Mutations in a nanobody designed against a DUF402 protein

The target is a DUF402 domain-containing protein from Lapillicoccus sp., or possibly one domain of it.

Target sequence: MATHAGAVVRVRYTKYGGSPHWEMDLRDLGEDDHGRWLGSPAGMPMRRPGMESWTEAESAFLVPWRGDFVASFNGPAAPVAIYVDVTDTPSWTTGRVGDEVGRVQGDTVRAVDLDLDVVQLADGTLFVDDEDEFEEHQVRYGYPADVISAAQASCDAVVAAIVAGEEPWASIGHRWSMVAADVGLAPLPDWANGGRS

Starting nanobody sequence: EVQLVESGGGLVQTGGSLRLSCTASGSISSLYQMGWYRQVPGTQYELVAGISSFGVTVYEDSVKGRFTISRDNAKNTLYLQMNSLKPEDTGMYYCAGLTYRGRYDSWGQGTQVTVSS

The two are predicted to dock like this:
Amino acid sequence: MATHAGAVVRVRYTKYGGSPHWEMDLRDLGEDDHGRWLGSPAGMPMRRPGMESWTEAESAFLVPWRGDFVASFNGPAAPVAIYVDVTDTPSWTTGRVGDEVGRVQGDTVRAVDLDLDVVQLADGTLFVDDEDEFEEHQVRYGYPADVISAAQASCDAVVAAIVAGEEPWASIGHRWSMVAADVGLAPLPDWANGGRS
Amino acid sequence: EVQLVESGGGLVQTGGSLRLSCTASGSISSLYQMGWYRQVPGTQYELVAGISSFGVTVYEDSVKGRFTISRDNAKNTLYLQMNSLKPEDTGMYYCAGLTYRGRYDSWGQGTQVTVSS
Repeated sequence: MATHAGAVVRVRYTKYGGSPHWEMDLRDLGEDDHGRWLGSPAGMPMRRPGMESWTEAESAFLVPWRGDFVASFNGPAAPVAIYVDVTDTPSWTTGRVGDEVGRVQGDTVRAVDLDLDVVQLADGTLFVDDEDEFEEHQVRYGYPADVISAAQASCDAVVAAIVAGEEPWASIGHRWSMVAADVGLAPLPDWANGGRS
Repeated sequence: EVQLVESGGGLVQTGGSLRLSCTASGSISSLYQMGWYRQVPGTQYELVAGISSFGVTVYEDSVKGRFTISRDNAKNTLYLQMNSLKPEDTGMYYCAGLTYRGRYDSWGQGTQVTVSS
């Protein structure tokens, strides 16, 4: 079976309050009980105003049916095996093709980045990153108390699930990263103007 | 807080070569990815070439095969070897680096490259 390039799906992060943050275009890999999976082989470009980055290994991204995060599962060449961005509830804008709601070219998933990250390194080391940024941004962007509580609860739940060896953290995410290795890179998206920081 | 300083720009004729250097005030090993960006006045910055701390490189299509990026962590230096230069390569070239997932980024002040026909 020839590997096909799935429909292009845009992932668009913002800061709380709507300021642009990271954006990337990924291929739709399919769905399972955990969520919708997106992915790319190595070299996937990611952009934010004034900065570009790229992935060093194949990556599969989970946009979960339940949970306030977006997770990436990286192939074995990456120093970070699992990277979880704690967000608000991800939301979808479906494509413009007729009655094909949920079957998409041009779908966008949006999420507000709430700073906290759960990181598992290739050697298995697990930690939460950017707690100081989370505290700073609570003041800078004026996070409401319920947003703060939800972000912390999501972070804690993901950590607990990984420690407990629950799926998709234990094996299913890795399987999807192998699928991601076989798709083509999405075209580089146009970037909004932004300042260098 | 690493400070980056570019050098090696200048005026060169079409078909010529230049080697850009970017020297850091401190260790660049904490910079997960580094790259050369260019700006033609009135346009946005574009990534020309990038390299990760593990040696994975990316290139803009228009420079692929002509430019080579490399980094020497022991010397805290990033390089861009620019061969077969064209007038469209003219611009201000900036060295930049960022930590994993970009919490912090560092930028140089730029070095001018001008390719005459």

The site spans strand residues of the target (including Trp22, Arg48, Met51 to Thr55, Tyr83 and Val119), loop residues (including Glu56, Pro79, Val80 and Asp130) and the helical Asp132 and Glu133. All structures and binding effects described here are computed, and none is measured.

Both chains are numbered sequentially, without an antibody numbering scheme. Mutated residues always belong to the binder, and the residues they contact to the target. Each mutant is compared with its parent, the best design up to that point. The starting nanobody has no reliably modelled binding position, so its contacts are unknown.

Gly50Ser/Gly97Lys adds side chains at two glycines, in CDR2 and CDR3. With the parent as the baseline, it lowers predicted affinity. The mutant cannot be placed reliably either, so contacts offer no explanation.

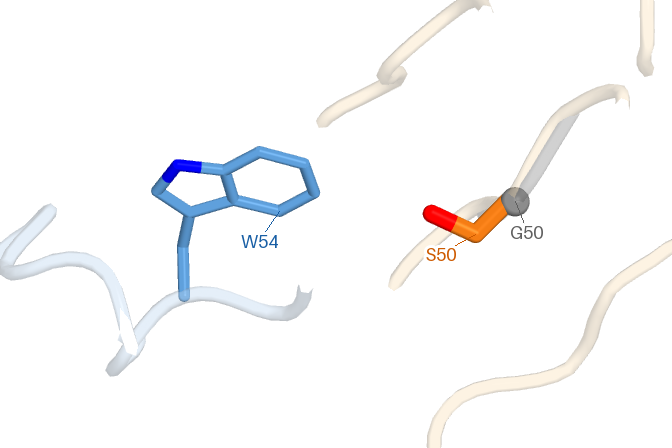
Gly50Ser near target Trp54, with the old binder laid onto the new pose; close-ups show the old side chain in gray, the new one in orange and target residues in blue. These views use one predicted model apiece and draw its polar contacts as dashes; the text goes by what most predictions agree on, which may be fewer bonds.

Tyr32Phe/Gly50Ala/Arg101Leu removes a hydroxyl from CDR1, adds a methyl to CDR2 and takes a positive charge from CDR3. Applied to the parent, it is predicted to disfavor binding. Placement on the target remains uncertain, and the three effects cannot be separated.

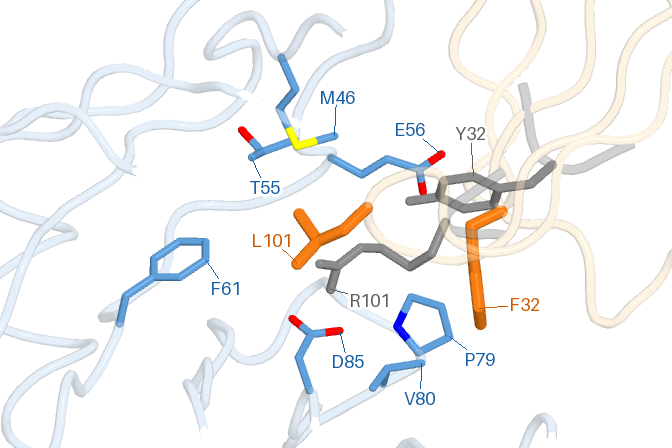
Arg101Leu and Tyr32Phe, with target residues including Met46, Glu56, Pro79 and Asp85.

Val58Leu/Tyr100Lys lengthens an aliphatic side chain in CDR2 and exchanges a CDR3 ring for a flexible cation. Modelled binding deteriorates, with no dependable interface to show why.

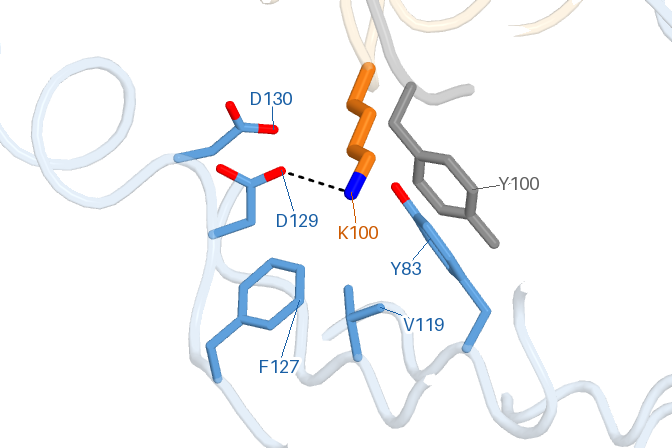
Tyr100Lys near target Tyr83, Val119, Asp129 and Asp130, with the old binder laid onto the new pose.

Ser52Arg/Val56Tyr/Gly102Asp enlarges two CDR2 residues and puts an acid in place of a CDR3 glycine. The target is expected to find this mutant a looser partner. Its orientation is unresolved, so no single mutation can be blamed.

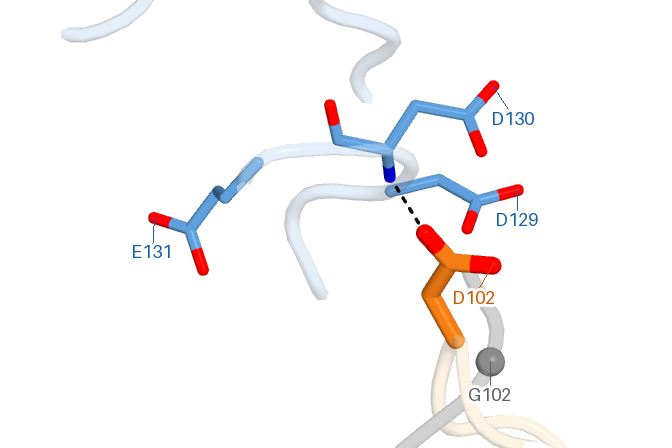
Gly102Asp near target Asp129, Asp130 and Glu131, with the old binder laid onto the new pose.

Ile51Phe/Tyr100Trp adds aromatic bulk to CDR2 and CDR3. The computed outcome is a less stable complex, again without trustworthy contacts.

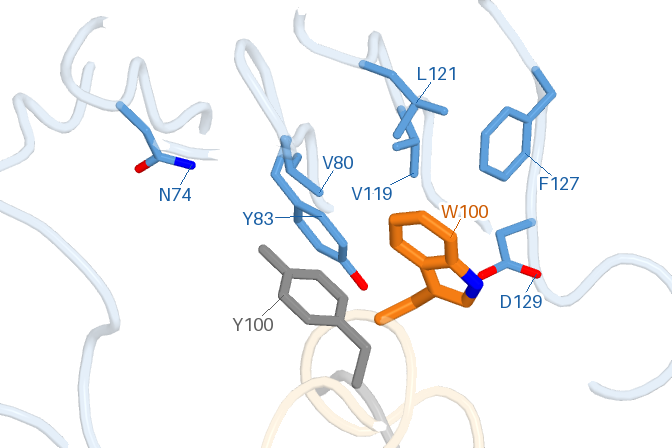
Tyr100Trp, with target residues including Val80, Tyr83, Val119 and Phe127.

Ser52Asn/Asp105Tyr swaps a hydroxyl for an amide in CDR2 and an acid for a ring in CDR3. Its predicted binding is judged worse than the parent's. The model settles on no clear arrangement, and the starting sequence is retained.

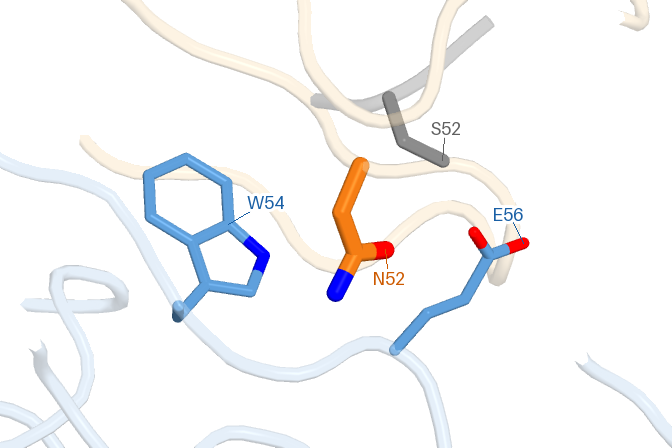
Ser52Asn beside target Trp54 and Glu56.

Val56Phe/Tyr104Ser adds a ring to CDR2 and removes one from CDR3, at positions with no assigned contacts. Relative to the parent, it greatly raises predicted affinity, and both mutations are carried forward. The complex now has a well-defined arrangement. Phe56 lies against the target's Ala42, Gly43, Trp54 and Glu56, while Ser104 makes no persistent contact. Alanine and glycine leave room for a flat ring, so Phe56 plausibly anchors CDR2 beside the tryptophan. Removing Tyr104 may also help, and the two effects are not isolated.

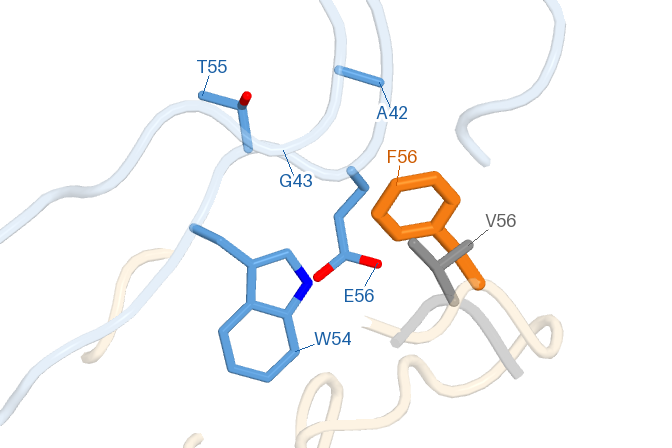
Val56Phe with target Ala42, Gly43, Trp54, Thr55 and Glu56.

Phe54Val/Arg101Ile/Arg103His alters three contact residues. In CDR2, Phe54 rests on the target's Glu56 and Ala77 to Pro79. In CDR3, Arg101 has a backbone hydrogen bond to Trp22, a hydrogen bond to Ser72, packing against Tyr83 and a salt bridge to Asp85, while Arg103 pairs with Asp130. The combination is predicted to disfavor binding. Val54 only grazes its patch, and Ile101 meets Met46 and Tyr83 without any polar bonds. His103 hydrogen-bonds to Tyr83, Asp117 and Asp130, but forms no salt bridge. The binder's Gln33 also stops packing against Glu56. Lost ring coverage and less positive charge facing an acidic surface may both contribute.

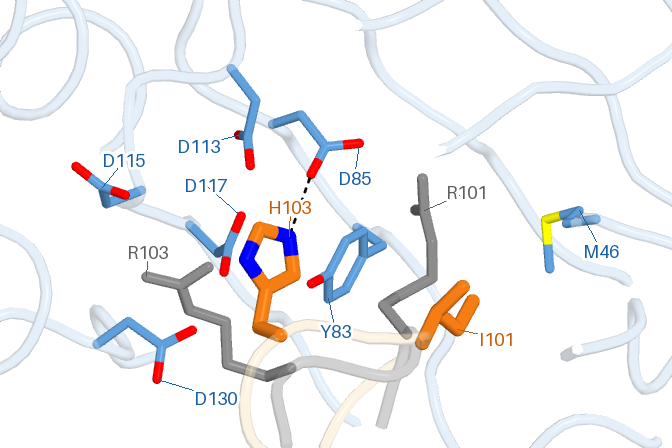
Arg103His and Arg101Ile, with target residues including Met46, Tyr83, Asp85, Asp117 and Asp130.

Leu98Ile/Tyr100Phe makes two conservative changes in CDR3, where Leu98 contacts the target's Met51 and Tyr100 sits against Val80 and Tyr83. In the model, binding deteriorates. Both new residues keep those partners, and the only loss is packing between the binder's Gln33 and the target's Glu56. The contacts do little to explain the result, although isoleucine branches closer to the backbone and may fit less well.

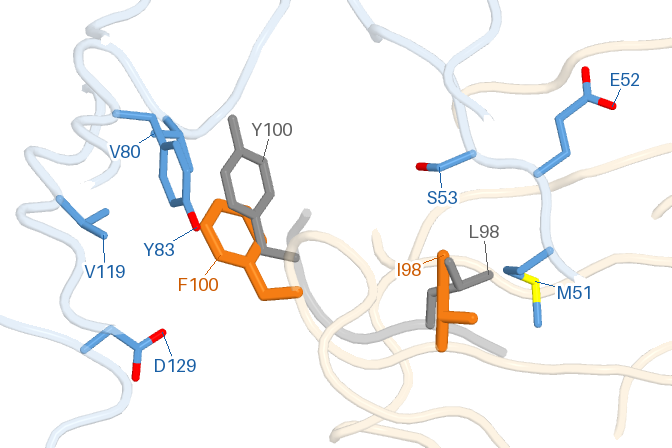
Leu98Ile and Tyr100Phe, with target residues including Met51, Ser53, Val80 and Tyr83.

Tyr100Trp/Asp105Asn enlarges the ring that meets Val80 and Tyr83, and neutralizes a CDR3 acid that pairs with Arg48 and touches Met51. The target is expected to hold this mutant more loosely. Trp100 keeps Val80 but loses Tyr83, Asn105 keeps Met51 but loses the salt bridge, and the binder's Tyr32 leaves the target's Pro79. An amide cannot balance the charge of arginine, and the larger ring may sit less neatly, so either mutation could be costly.

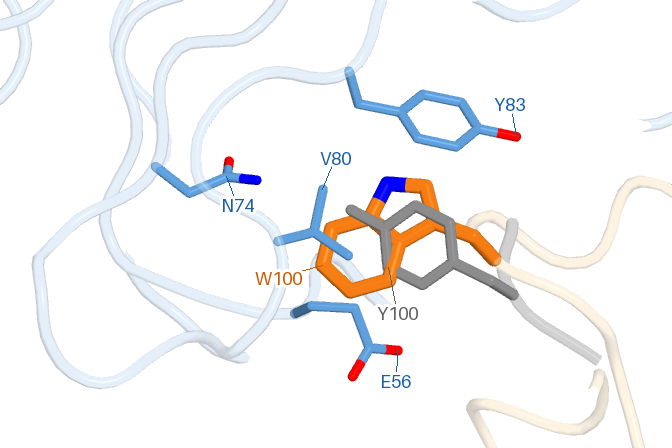
Tyr100Trp with target Glu56, Asn74, Val80 and Tyr83.

Tyr100Phe/Arg101Gly/Asp105Glu removes the hydroxyl from the ring beside Val80 and Tyr83, deletes the side chain that reaches Ser72, Tyr83 and Asp85, and lengthens the acid paired with Arg48. It is computed to stabilize the complex, and the mutant becomes the parent. Phe100 adds Val119 to its partners, Gly101 merely brushes Trp22 and Tyr83, and Glu105 retains both the salt bridge and Met51. At the target's Glu56, the binder's Tyr32 gains a hydrogen bond while Gln33 loses its packing.

Phe100 did not reach Val119 when paired with Ile98, so its fit seems to depend on the surrounding loop. Glycine may give CDR3 the freedom to seat the ring more fully, though no mutation here can take sole credit. The many contacts of Arg101 appear dispensable in this setting.

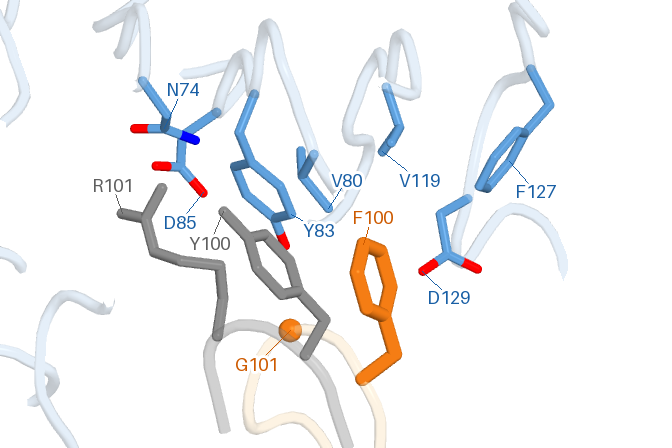
Tyr100Phe and Arg101Gly, with target residues including Val80, Tyr83, Asp85 and Val119.

Tyr32Glu/Ala96Gly/Ser104Pro replaces the CDR1 ring that packs against and hydrogen-bonds to the target's Glu56, along with two CDR3 residues that lightly touch Met51 and Arg48, respectively. Its predicted binding is judged far worse. Glu32 brings a negative charge close to Glu56, Gly96 has no lasting contact, and Pro104 presses against Arg48. The binder's Gln33 and Phe54 gain some packing, but Phe56 loses Glu56, Phe100 loses Tyr83, and Gly102 loses its backbone hydrogen bond to Arg48. Repulsion between the acids is a likely cause, perhaps compounded by proline distorting CDR3.

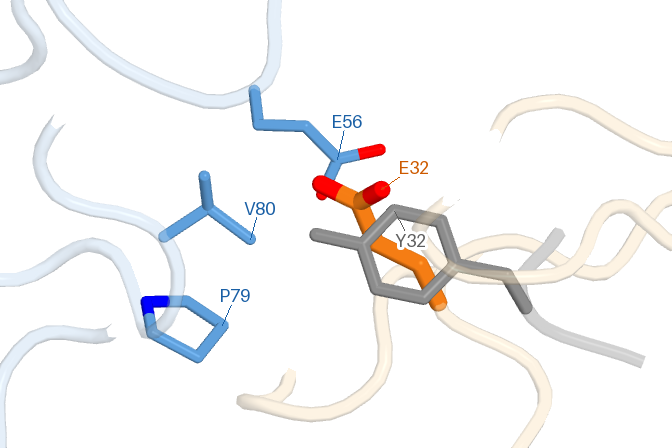
Tyr32Glu with target Glu56, Pro79 and Val80.

Gly101Ser/Gly102Ser adds side chains to adjacent CDR3 glycines, the first skimming Trp22 and Tyr83 and the second bonded through its backbone to Arg48. Against the parent, it lowers predicted affinity. Ser101 makes only marginal contacts with Tyr83, Asp129 and Asp130, while Ser102 keeps the backbone bond and adds packing against Trp22. At the target's Glu56, the binder's Gln33 regains packing, but Tyr32 loses its hydrogen bond and Phe56 its contact. A less pliable CDR3 may shift the whole binder slightly, so that the cost appears in other loops.

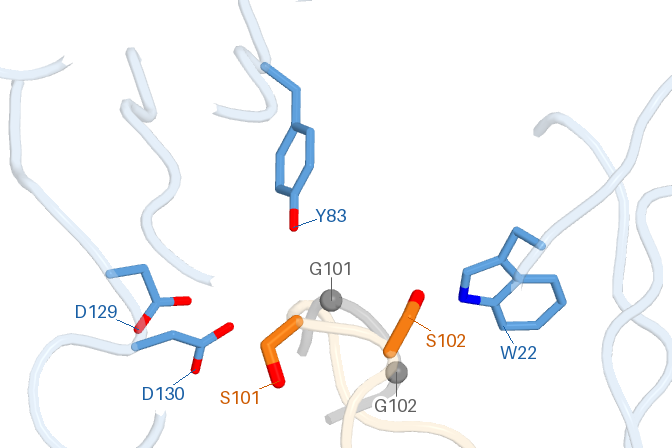
Gly101Ser and Gly102Ser with target Trp22, Tyr83, Asp129 and Asp130.

Tyr32Trp/Phe100Asp enlarges the hydrogen-bonding partner of the target's Glu56 and puts an acid in place of the ring against Val80, Tyr83 and Val119. It is predicted to disfavor binding strongly. Trp32 still lies against Glu56 but forms no hydrogen bond. Asp100 gives up all three packing partners and sits near the like charge of Asp130. Uncovering a hydrophobic patch while adding repulsion probably accounts for much of the loss, though Trp32 may share in it.

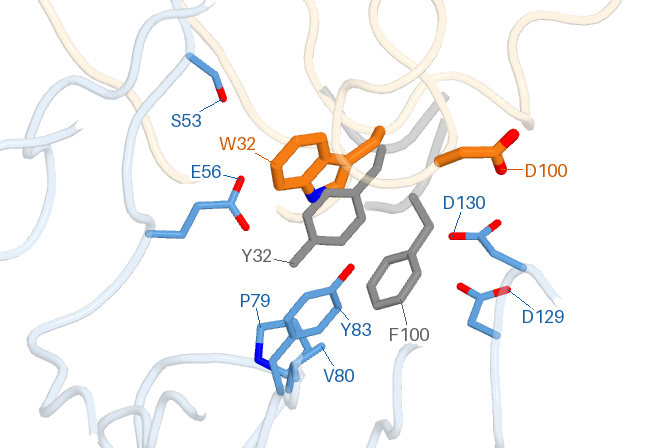
Phe100Asp and Tyr32Trp, with target residues including Glu56, Val80, Tyr83 and Asp130.

Tyr32His/Ile51Val shrinks the ring bonded to the target's Glu56 and trims a CDR2 residue that only just reaches Trp54. Modelled binding improves, and both mutations are kept. His32 preserves the hydrogen bond without tyrosine's packing against Glu56, Val51 remains marginal, and the binder's Phe54 gains contact with Val80. A compact donor may satisfy the glutamate while leaving room for Phe54 to settle. This fits the results with Glu32 and Trp32, neither of which makes the bond, although a contribution from Val51 cannot be excluded.

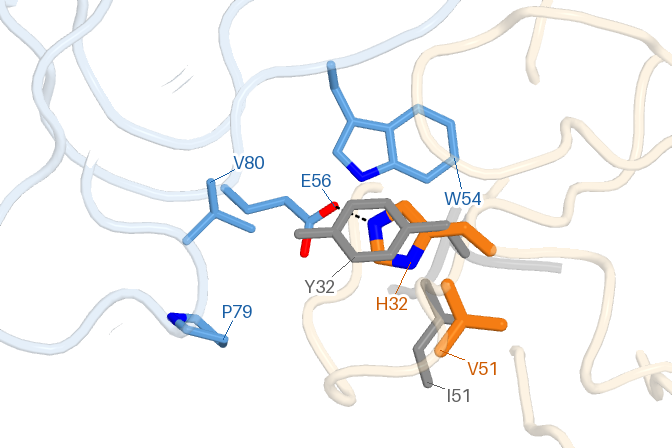
Tyr32His and Ile51Val with target Trp54, Glu56, Pro79 and Val80.

Phe100Tyr/Glu105Asp restores two starting residues, at the ring against Val80, Tyr83 and Val119 and at the acid against Arg48 and Met51. The target is expected to find this mutant a much looser partner. Tyr100 loses Val119, whereas Asp105 keeps both partners. The binder's Phe54 leaves Val80, and its Arg103 trades a salt bridge to Asp132 for bridges to Asp85 and Asp113 and packing against Asp115. Added salt bridges thus do not ensure a better prediction. The hydroxyl may keep the ring away from nonpolar Val119, and the shorter acid may pull CDR3 into a less favorable position.

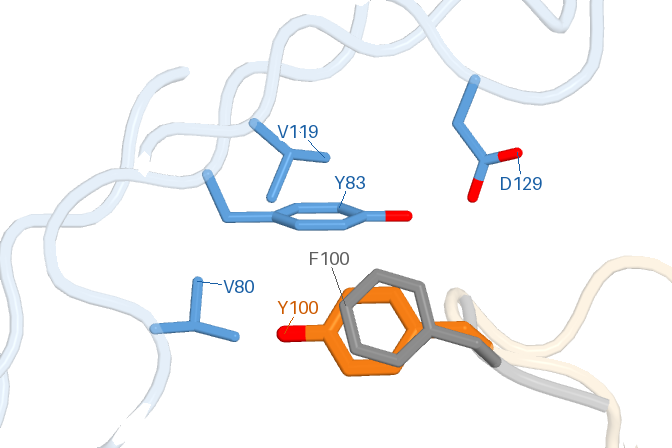
Phe100Tyr with target Val80, Tyr83, Val119 and Asp129.

Ser52Asn/Phe100Val enlarges a CDR2 residue hydrogen-bonded to the target's Glu56 and shrinks the side chain covering Val80, Tyr83 and Val119. The computed outcome is a greatly destabilized complex. Asn52 keeps the hydrogen bond, it and His32 gain packing against Glu56, and the binder's Leu47 adds a backbone hydrogen bond to Glu52. However, Val100 loses the whole patch and scarcely reaches Asp129, and Phe54 again leaves Val80. Valine is probably too short, suggesting that this position needs reach as well as hydrophobicity.

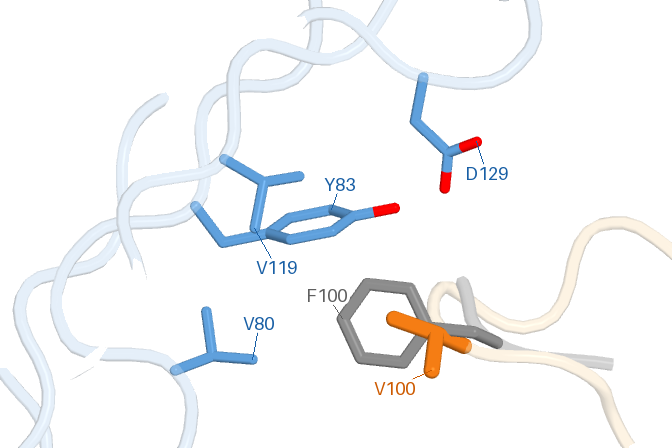
Phe100Val with target Val80, Tyr83, Val119 and Asp129.

The best design overall is the mutant that introduced Tyr32His/Ile51Val, carrying Tyr32His/Ile51Val/Val56Phe/Tyr100Phe/Arg101Gly/Tyr104Ser/Asp105Glu in all. Its predicted binding is far better than that of the starting nanobody, and its interface is modelled with confidence.

Final nanobody sequence: EVQLVESGGGLVQTGGSLRLSCTASGSISSLHQMGWYRQVPGTQYELVAGVSSFGFTVYEDSVKGRFTISRDNAKNTLYLQMNSLKPEDTGMYYCAGLTFGGRSESWGQGTQVTVSS

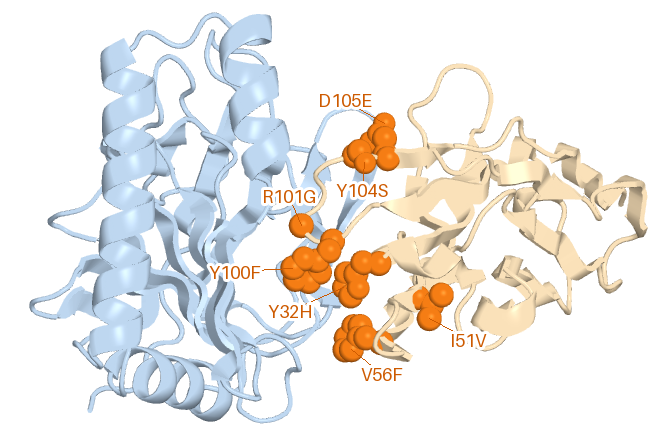
The final complex, with the target in pale blue, the binder in pale orange and side chains that differ from the start as orange spheres.

The predictions favor a binder with phenylalanine at three places: position 56 over the target's Ala42, Gly43 and Trp54, position 54 over Pro79 and Val80, and position 100 against Val80, Tyr83 and Val119. The target's Trp54 is also flanked by the binder's Gln33, Val58 and framework Leu47, and its Met51 by Leu98 and framework Tyr37 and Trp107. Around this packing, the models favor hydrogen-bond donors for the target's Glu56 (His32, Gln33 and Ser52), glutamate at 105 for Arg48, and arginine at 103 for Asp130 and Asp132. Glycines at 101 and 102 and a small residue at 104 appear to suit CDR3.

The predictions argue against acids at binder positions 32 and 100, which lie near target acids, and against smaller, bulkier or more polar replacements for Phe100. They also disfavor mutants that remove the charge at 103 or 105, or stiffen CDR3. Because every mutant combines several mutations, each of these preferences remains an inference.